Client: What surface does the binder cover on this IPExxxVDY family protein from Bergeyella cardium?

Target sequence: MRAQNPFILEDEDEIEEVSLGLLRLSDKILPHEFFFKINSSRKLQFERTVDLEICGEYFNYQHSVFQACDGQTRNIIRLFKNKSCLSHQKKEIDELFSDENPIHYLIPKAEEVDYIMFSSDNIADFSVLLPSQNINFSIQELITDSNHPLYKLIQYEYYEQRLKKN

Starting 80-residue minibinder: MIKKLPVRVVVYEDGKLKYEYPMNYYFKENLTAEEIILKDFSEAEGKYETVGKDLIAKFKQKYGQLVFVIVDEEELKKQQ

Co-folded model of the target and the binder:
């Protein structure tokens, strides 16, 4: 084998380590109670921003997204709902391609996860979610990298969706 | 266009007002107040019932803004 390209630029990927948060709410807490308590702490003010859209072959899925600005770091904190809340069947299922479900999970193997936490600096600082009030939830750190499909979805594809007018 | 919609979330549980708070919702579509409320109730995952059209109109008239009202089954029994 011969190396024939002397101008191979360093568009080779620098793989960056990324920390995501897997948030699990207690069975006794509605998402609305979680956001009420977080926003009452005055450290973060979550707002519901535009949904993340996932286009399947037979369904269009929508995942709710909540966003806040961390006043200390100026990072944008986003919580992406793992389970889709809306789906539209866009064509008839007429073949063995019908493995596609009307409900979508961003992490299919962890259906119990309620939200995926992302920070714009790629380092999820979970302390920003720990208000003085008693809130029953847990956060598991997921260490991955910038090539992981989930990271690409929530960091790049979602950003492009927000810029589209359709 | 992304539209900003200030709303008030009001949650009743066991016949009592549990909490209420303001929140800004942003949507890309031109949705009616009813459509936005129905999209949000999918977050309750079937534990709570969708507030009917009459209740939405009643709360909007009372508060002068769109209000999300979330009730549990015990609250619904008391209103019947």
């Amino acid at each position: 084998m011969r190396a024939q390209n002397p101008f191979i630029l360093e568009d080779e990927d620098e793989i960056e380590e990324v920390s995501l948060g897997l948030l699990r709410l207690s069975d006794k807490i509605l998402p609305h109670e979680f956001f009420f308590k977080i926003n009452s702490s005055r450290k973060l003010q979550f707002e519901r921003t535009v949904d993340l859209e996932i286009c399947g072959e037979y369904f269009n899925y929508q995942h709710s997204v909540f966003q806040a600005c961390d006043g200390q770091t100026r990072n944008i904190i986003r919580l992406f709902k793992n389970k889709s809340c809306l789906s539209h069947q866009k064509k008839e299922i007429d073949e063995l391609f019908s493995d596609e479900n009307p409900i979508h999970y961003l992490i299919p193997k962890a259906e119990e996860v309620d939200y995926i936490m992302f920070s714009s600096d790629n380092i999820a600082d979970f302390s920003v979610l720990l208000p003085s009030q008693n809130i029953n939830f847990s956060i598991q750190e997921l260490i991955t990298d910038s090539n992981h499909p989930l990271y690409k979805l929530i960091q790049y594809e979602y950003y492009e969706q927000r810029l589209k007018k359709n | 266009m992304i539209k900003k919609l200030p709303v008030r979330v009001v949650v009743y549980e066991d016949g009592k007002l549990k909490y209420e708070y303001p929140m800004n919702y942003y949507f890309k579509e031109n949705l009616t107040a009813e459509e936005i409320i129905l999209k949000d109730f999918s977050e309750a995952e079937g534990k709570y019932e969708t507030v009917g059209k009459d209740l939405i109109a009643k709360f909007k008239q009372k508060y002068g803004q769109l209000v999300f009202v979330i009730v549990d089954e015990e609250e619904l029994k008391k209103q019947q």

Consultant: It covers a target helix bearing His32, Phe35 and Phe36, a strand bearing Glu47 and Arg48, and nearby loops. The binder's second strand pairs with the backbone of target Arg48. All structures and outcomes here are computed, not measured.

Client: Do glutamine in place of binder Ile2, glutamine in place of Lys39 and lysine in place of Glu43 improve complementarity?

Consultant: No, predicted binding worsens greatly. Originally, Ile2 rests on target Val50, Lys39 makes a salt bridge to target Asp51, and Glu43 hydrogen-bonds to target Ser64. The variant has no reliable placement, and the replacements cannot be judged separately.

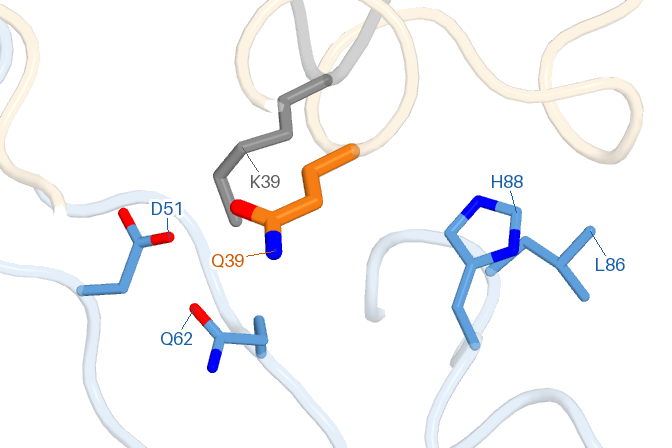
Glutamine (orange) in place of binder Lys39 (gray), with target Asp51, Gln62 and Leu86 in blue. Dashes in these pictures mark polar contacts in a single prediction; the text counts only contacts that most of the models share.

Client: Does aspartate in place of Gln61 make the binder stick better?

Consultant: Yes, it greatly improves predicted binding. Gln61, on the fourth strand, has no lasting target contact. Aspartate lies against target Leu30 and hydrogen-bonds to target His32, so a short hydrogen-bond acceptor seems to suit this spot. This variant becomes the current lead.

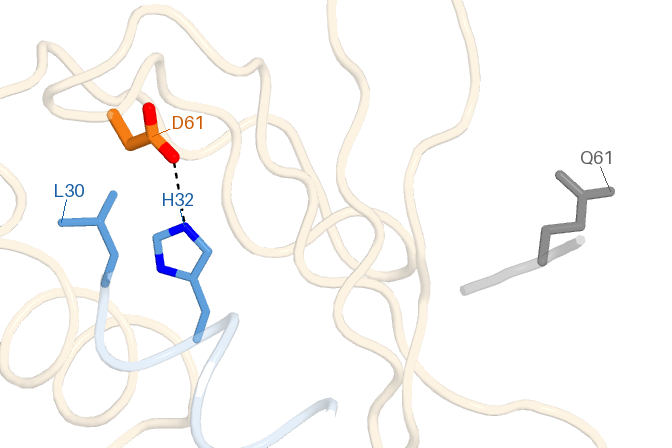
Aspartate in place of binder Gln61, with target Leu30 and His32.

Client: With leucine in place of Lys39, is binding tighter than in the current lead?

Consultant: No, modelled binding is far weaker. From the binder's first helix, lysine pairs with target Asp51, hydrogen-bonds to target Gln62 and touches target Cys85. Leucine can make neither polar interaction, which may be why no dependable pose emerges.

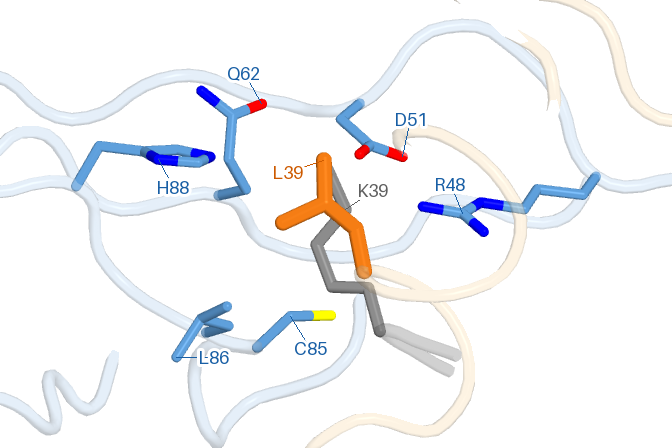
Leucine in place of binder Lys39, with target Asp51, Gln62 and Cys85.

Client: Should isoleucine in place of Glu43 count as a gain in binding?

Consultant: No, it is predicted to lose binding. In the current lead, this loop glutamate forms a salt bridge with target Lys81 and leans on target Lys83. Isoleucine keeps no steady contact, suggesting that an acid suits these lysines better.

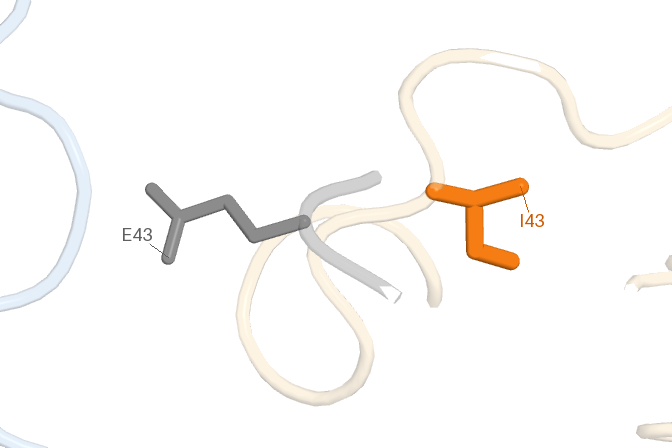
Isoleucine in place of binder Glu43, with no target residue close enough to draw.

Client: Is asparagine in place of binder Lys28 likely to strengthen binding?

Consultant: No, the prediction is weaker binding. The loop lysine reaches target Glu53 for a salt bridge, whereas asparagine only grazes target Val50 and Lys165. Losing both length and charge is the probable cost.

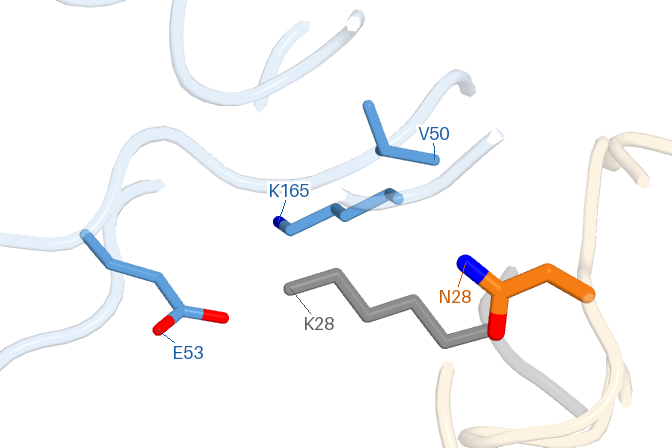
Asparagine in place of binder Lys28, with target Val50, Glu53 and Lys165.

Client: Tell me whether phenylalanine in place of Tyr21, isoleucine in place of Ser42 and glutamine in place of Val67 affect binding.

Consultant: They seem to: computed binding weakens. Tyr21 hydrogen-bonds to the target's His32 backbone and nestles against His32, Phe35 and Phe36. Phenylalanine, lacking the hydroxyl, keeps only Phe36. Binder Val67's contact with His32 disappears, as does Asp61's, while position 42 stays uninvolved. A looser hold on the histidine is plausible, but no single replacement is isolated.

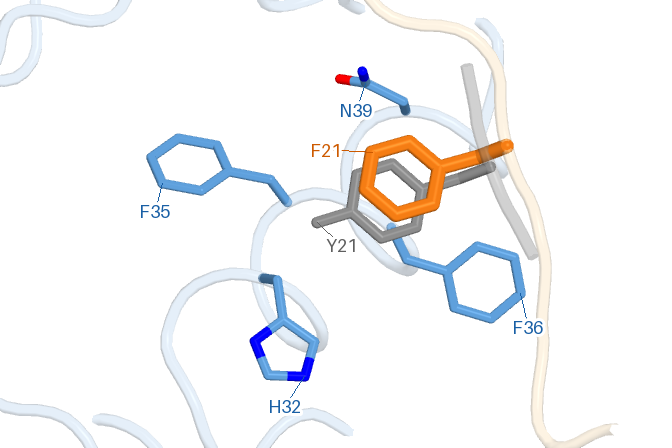
Phenylalanine in place of binder Tyr21, with target His32, Phe35 and Phe36.

Client: Does methionine in place of Lys39 improve the fit?

Consultant: No, predicted binding worsens, though less than with leucine. Methionine settles against target Arg48, giving up lysine's bonds to target Asp51 and Gln62. A long, flexible chain apparently cannot make up for the missing charge.

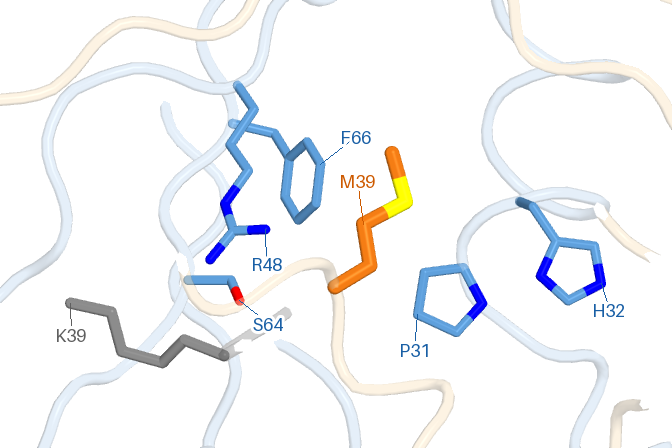
Methionine in place of binder Lys39, with target Arg48, Ser64 and Phe66.

Client: Would histidine in place of Phe41 help the binder stick?

Consultant: No, it makes modelled binding worse. This loop phenylalanine only brushes target His32, and histidine has no regular contact. Binder Lys28 also loses its bridge to target Glu53, but the local contacts explain little.

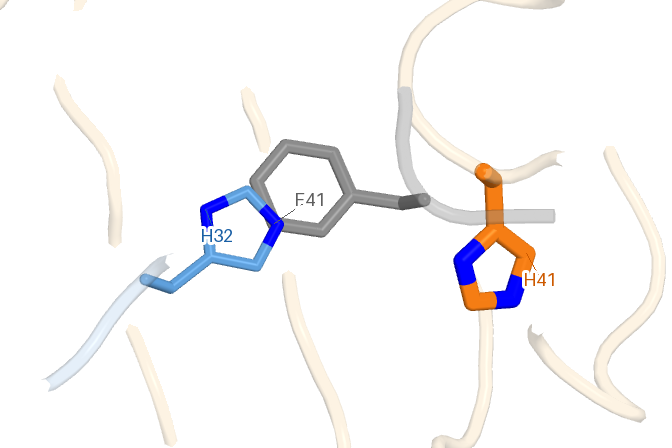
Histidine in place of binder Phe41, with target His32.

Client: Does the variant with glutamate in place of Asp40 bind more tightly?

Consultant: No, binding is expected to be much weaker, and the pose becomes uncertain. Asp40, on the first helix, forms a salt bridge with target Arg48 and a hydrogen bond with target Ser64. Glutamate keeps the charge, so its extra length is the likely difficulty.

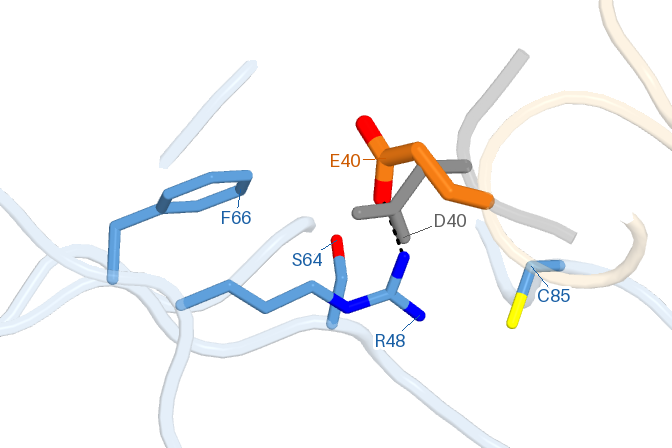
Glutamate in place of binder Asp40, with target Arg48 and Ser64.

Client: Is there a gain from valine in place of Asn24, asparagine in place of Lys28 and glycine in place of Lys39?

Consultant: No, there is a large predicted loss, with no trustworthy pose. Asn24 ordinarily sits against target Glu47 and pairs with the target's Arg48 backbone. Removing both lysines forfeits their bridges to target Glu53 and Asp51, which may matter, although valine's share is unknown.

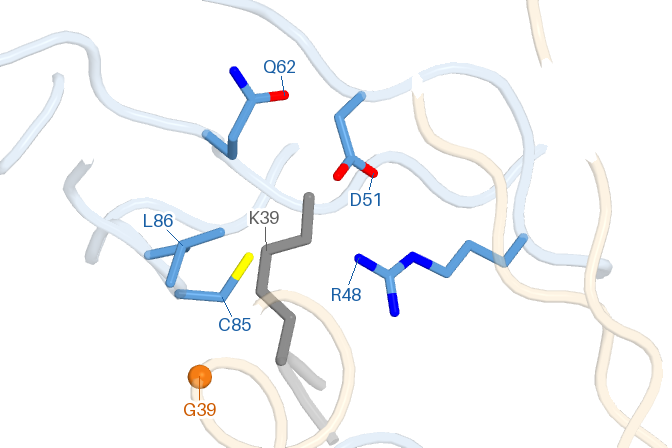
Glycine in place of binder Lys39, with target Asp51, Gln62 and Cys85.

Client: Is lysine in place of Tyr63 likely to tighten binding?

Consultant: No, it is predicted to weaken it. The loop tyrosine hydrogen-bonds to the target's Asp27 backbone and covers target Lys28 and Leu30. Lysine retains that packing, bonds to the target's Lys28 backbone instead, and adds a salt bridge to target Glu33. These contacts do not account for the decline.

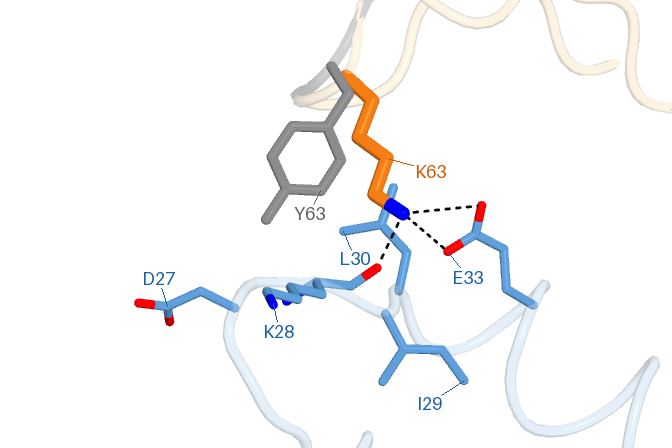
Lysine in place of binder Tyr63, with target Asp27, Lys28, Leu30 and Glu33.

Client: Do histidine in place of Tyr26, asparagine in place of Tyr63 and asparagine in place of Gln79 affect binding?

Consultant: They seem to: computed binding improves, making this the current lead. His26 preserves tyrosine's hydrogen bond to target Glu47 and backbone pairing with target Arg48. Asn63 stays on target Leu30 and shifts its hydrogen bond from the target's Asp27 backbone to its Lys28 backbone. Position 79 remains out of contact. Neither the cause nor the responsible replacement is evident.

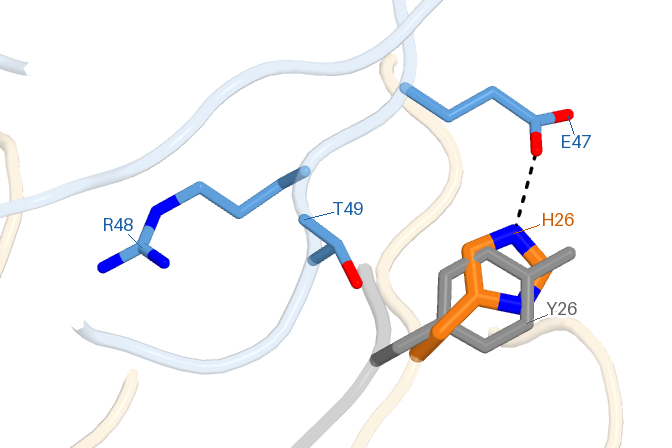
Histidine in place of binder Tyr26, with target Glu47, Arg48 and Thr49.

Client: Does asparagine in place of Phe68 improve complementarity?

Consultant: Yes, predicted binding improves, and this variant becomes the current lead. Neither residue at this fifth-strand position steadily touches the target, so the effect is presumably indirect. Binder Val11 now meets target His32, binder Tyr19 hydrogen-bonds to it, and binder Met23 reaches target Arg48, though Asp61 loses its packing against the histidine.

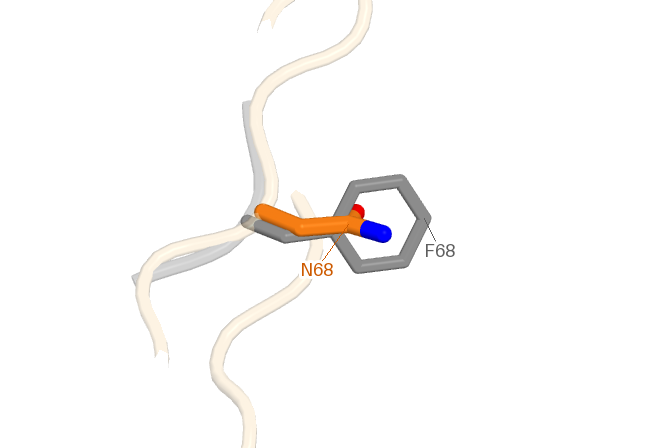
Asparagine in place of binder Phe68, with no target residue close enough to draw.

Client: Does the binder stick better with lysine in place of Pro6, arginine in place of Lys39 and arginine in place of Gln80?

Consultant: No, modelled binding stays roughly where it is, so the current lead stands. Arg39 keeps the bridge to target Asp51, while touching target Gln62 without lysine's hydrogen bond. Positions 6 and 80 stay clear of the target. Either positive side chain seems acceptable at 39, at least in this combination.

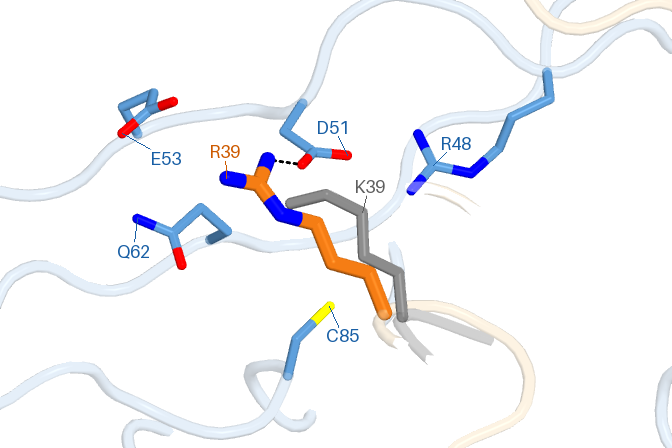
Arginine in place of binder Lys39, with target Asp51, Gln62 and Cys85.

Client: Is binding tighter with tyrosine in place of Phe27, glutamate in place of Asp40 and tyrosine in place of Asn63?

Consultant: No, it is predicted to be far weaker. Phe27 rests on target Arg48, but tyrosine only skims target Val50. Glu40 retains the bonds to target Arg48 and Ser64, yet loses aspartate's packing against the arginine. Tyr63 resumes its earlier contacts. Poorer packing around Arg48 would fit glutamate's earlier result, though blame cannot be assigned.

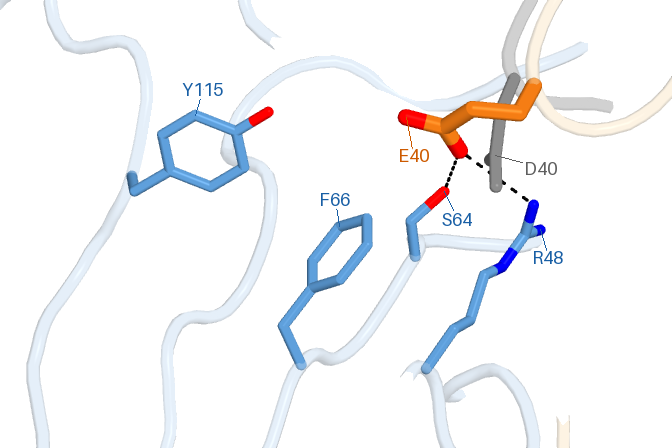
Glutamate in place of binder Asp40, with target Arg48, Ser64 and Phe66.

Client: Do tryptophan in place of Met23, aspartate in place of Lys39 and tyrosine in place of Val67 amount to a gain?

Consultant: No, computed binding falls sharply and the binder shifts. Trp23 keeps methionine's contacts, including target Phe35, Phe46 and Phe66, and adds target His32. Tyr67 lies on target Leu30 and His32, where valine barely reached the latter. Asp39 pairs with target Arg48 but sits near the like charge of target Asp51. Repulsion and extra bulk may both contribute.

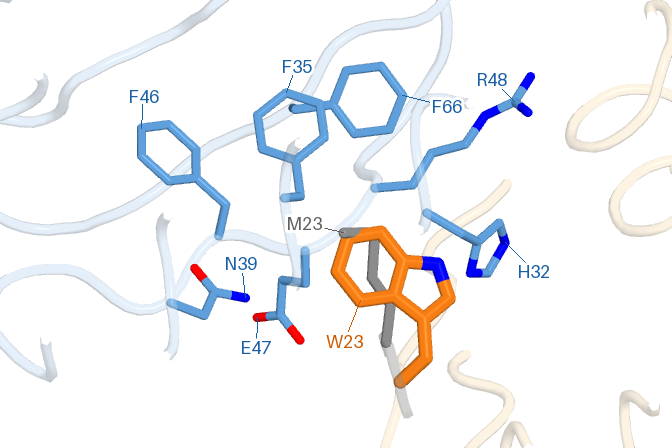
Tryptophan in place of binder Met23, with target His32, Phe35, Phe46 and Phe66.

Client: Which design comes out best overall?

Consultant: The one carrying His26, Asp61, Asn63, Asn68 and Asn79. It has a confidently modelled interface and far better predicted binding than the start.

Its sequence: MIKKLPVRVVVYEDGKLKYEYPMNYHFKENLTAEEIILKDFSEAEGKYETVGKDLIAKFKDKNGQLVNVIVDEEELKKNQ

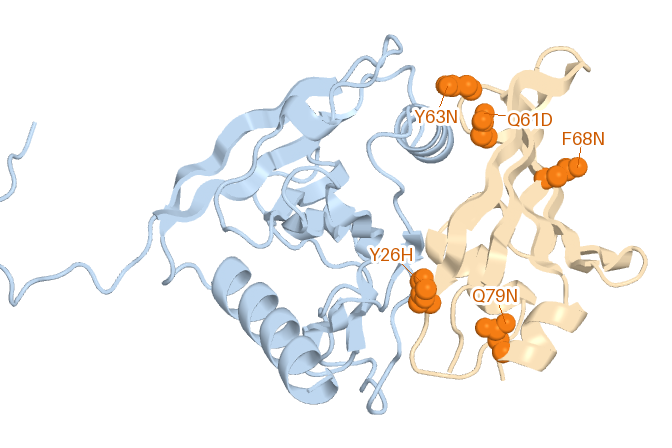
The final complex, with the target pale blue, the binder pale orange and the changed side chains as orange spheres.

Client: What does this target want from a binder?

Consultant: The predictions favor a strand that pairs with the target's Arg48 backbone through binder positions 24 and 26, with polar side chains toward target Glu47. Binder Met23 supplies flexible hydrophobic packing among the target's phenylalanines, and binder Phe27 covers Arg48. Around target His32, they favor hydrogen-bonding tyrosines at binder positions 19 and 21 and aspartate at 61.

They also favor a long positive side chain at binder 39 for target Asp51, and a short acid at 40 for target Arg48 and Ser64. Small polar asparagine serves at 63, beside target Leu30, and at 68, away from direct contact. Binder Lys28, Phe41 and Glu43 appear worth keeping.

The predictions argue against neutral or acidic residues at 39, glutamate at 40 and lysine at 63, and more tentatively against added bulk at 23 and 67. Extra contacts alone do not guarantee better predicted binding.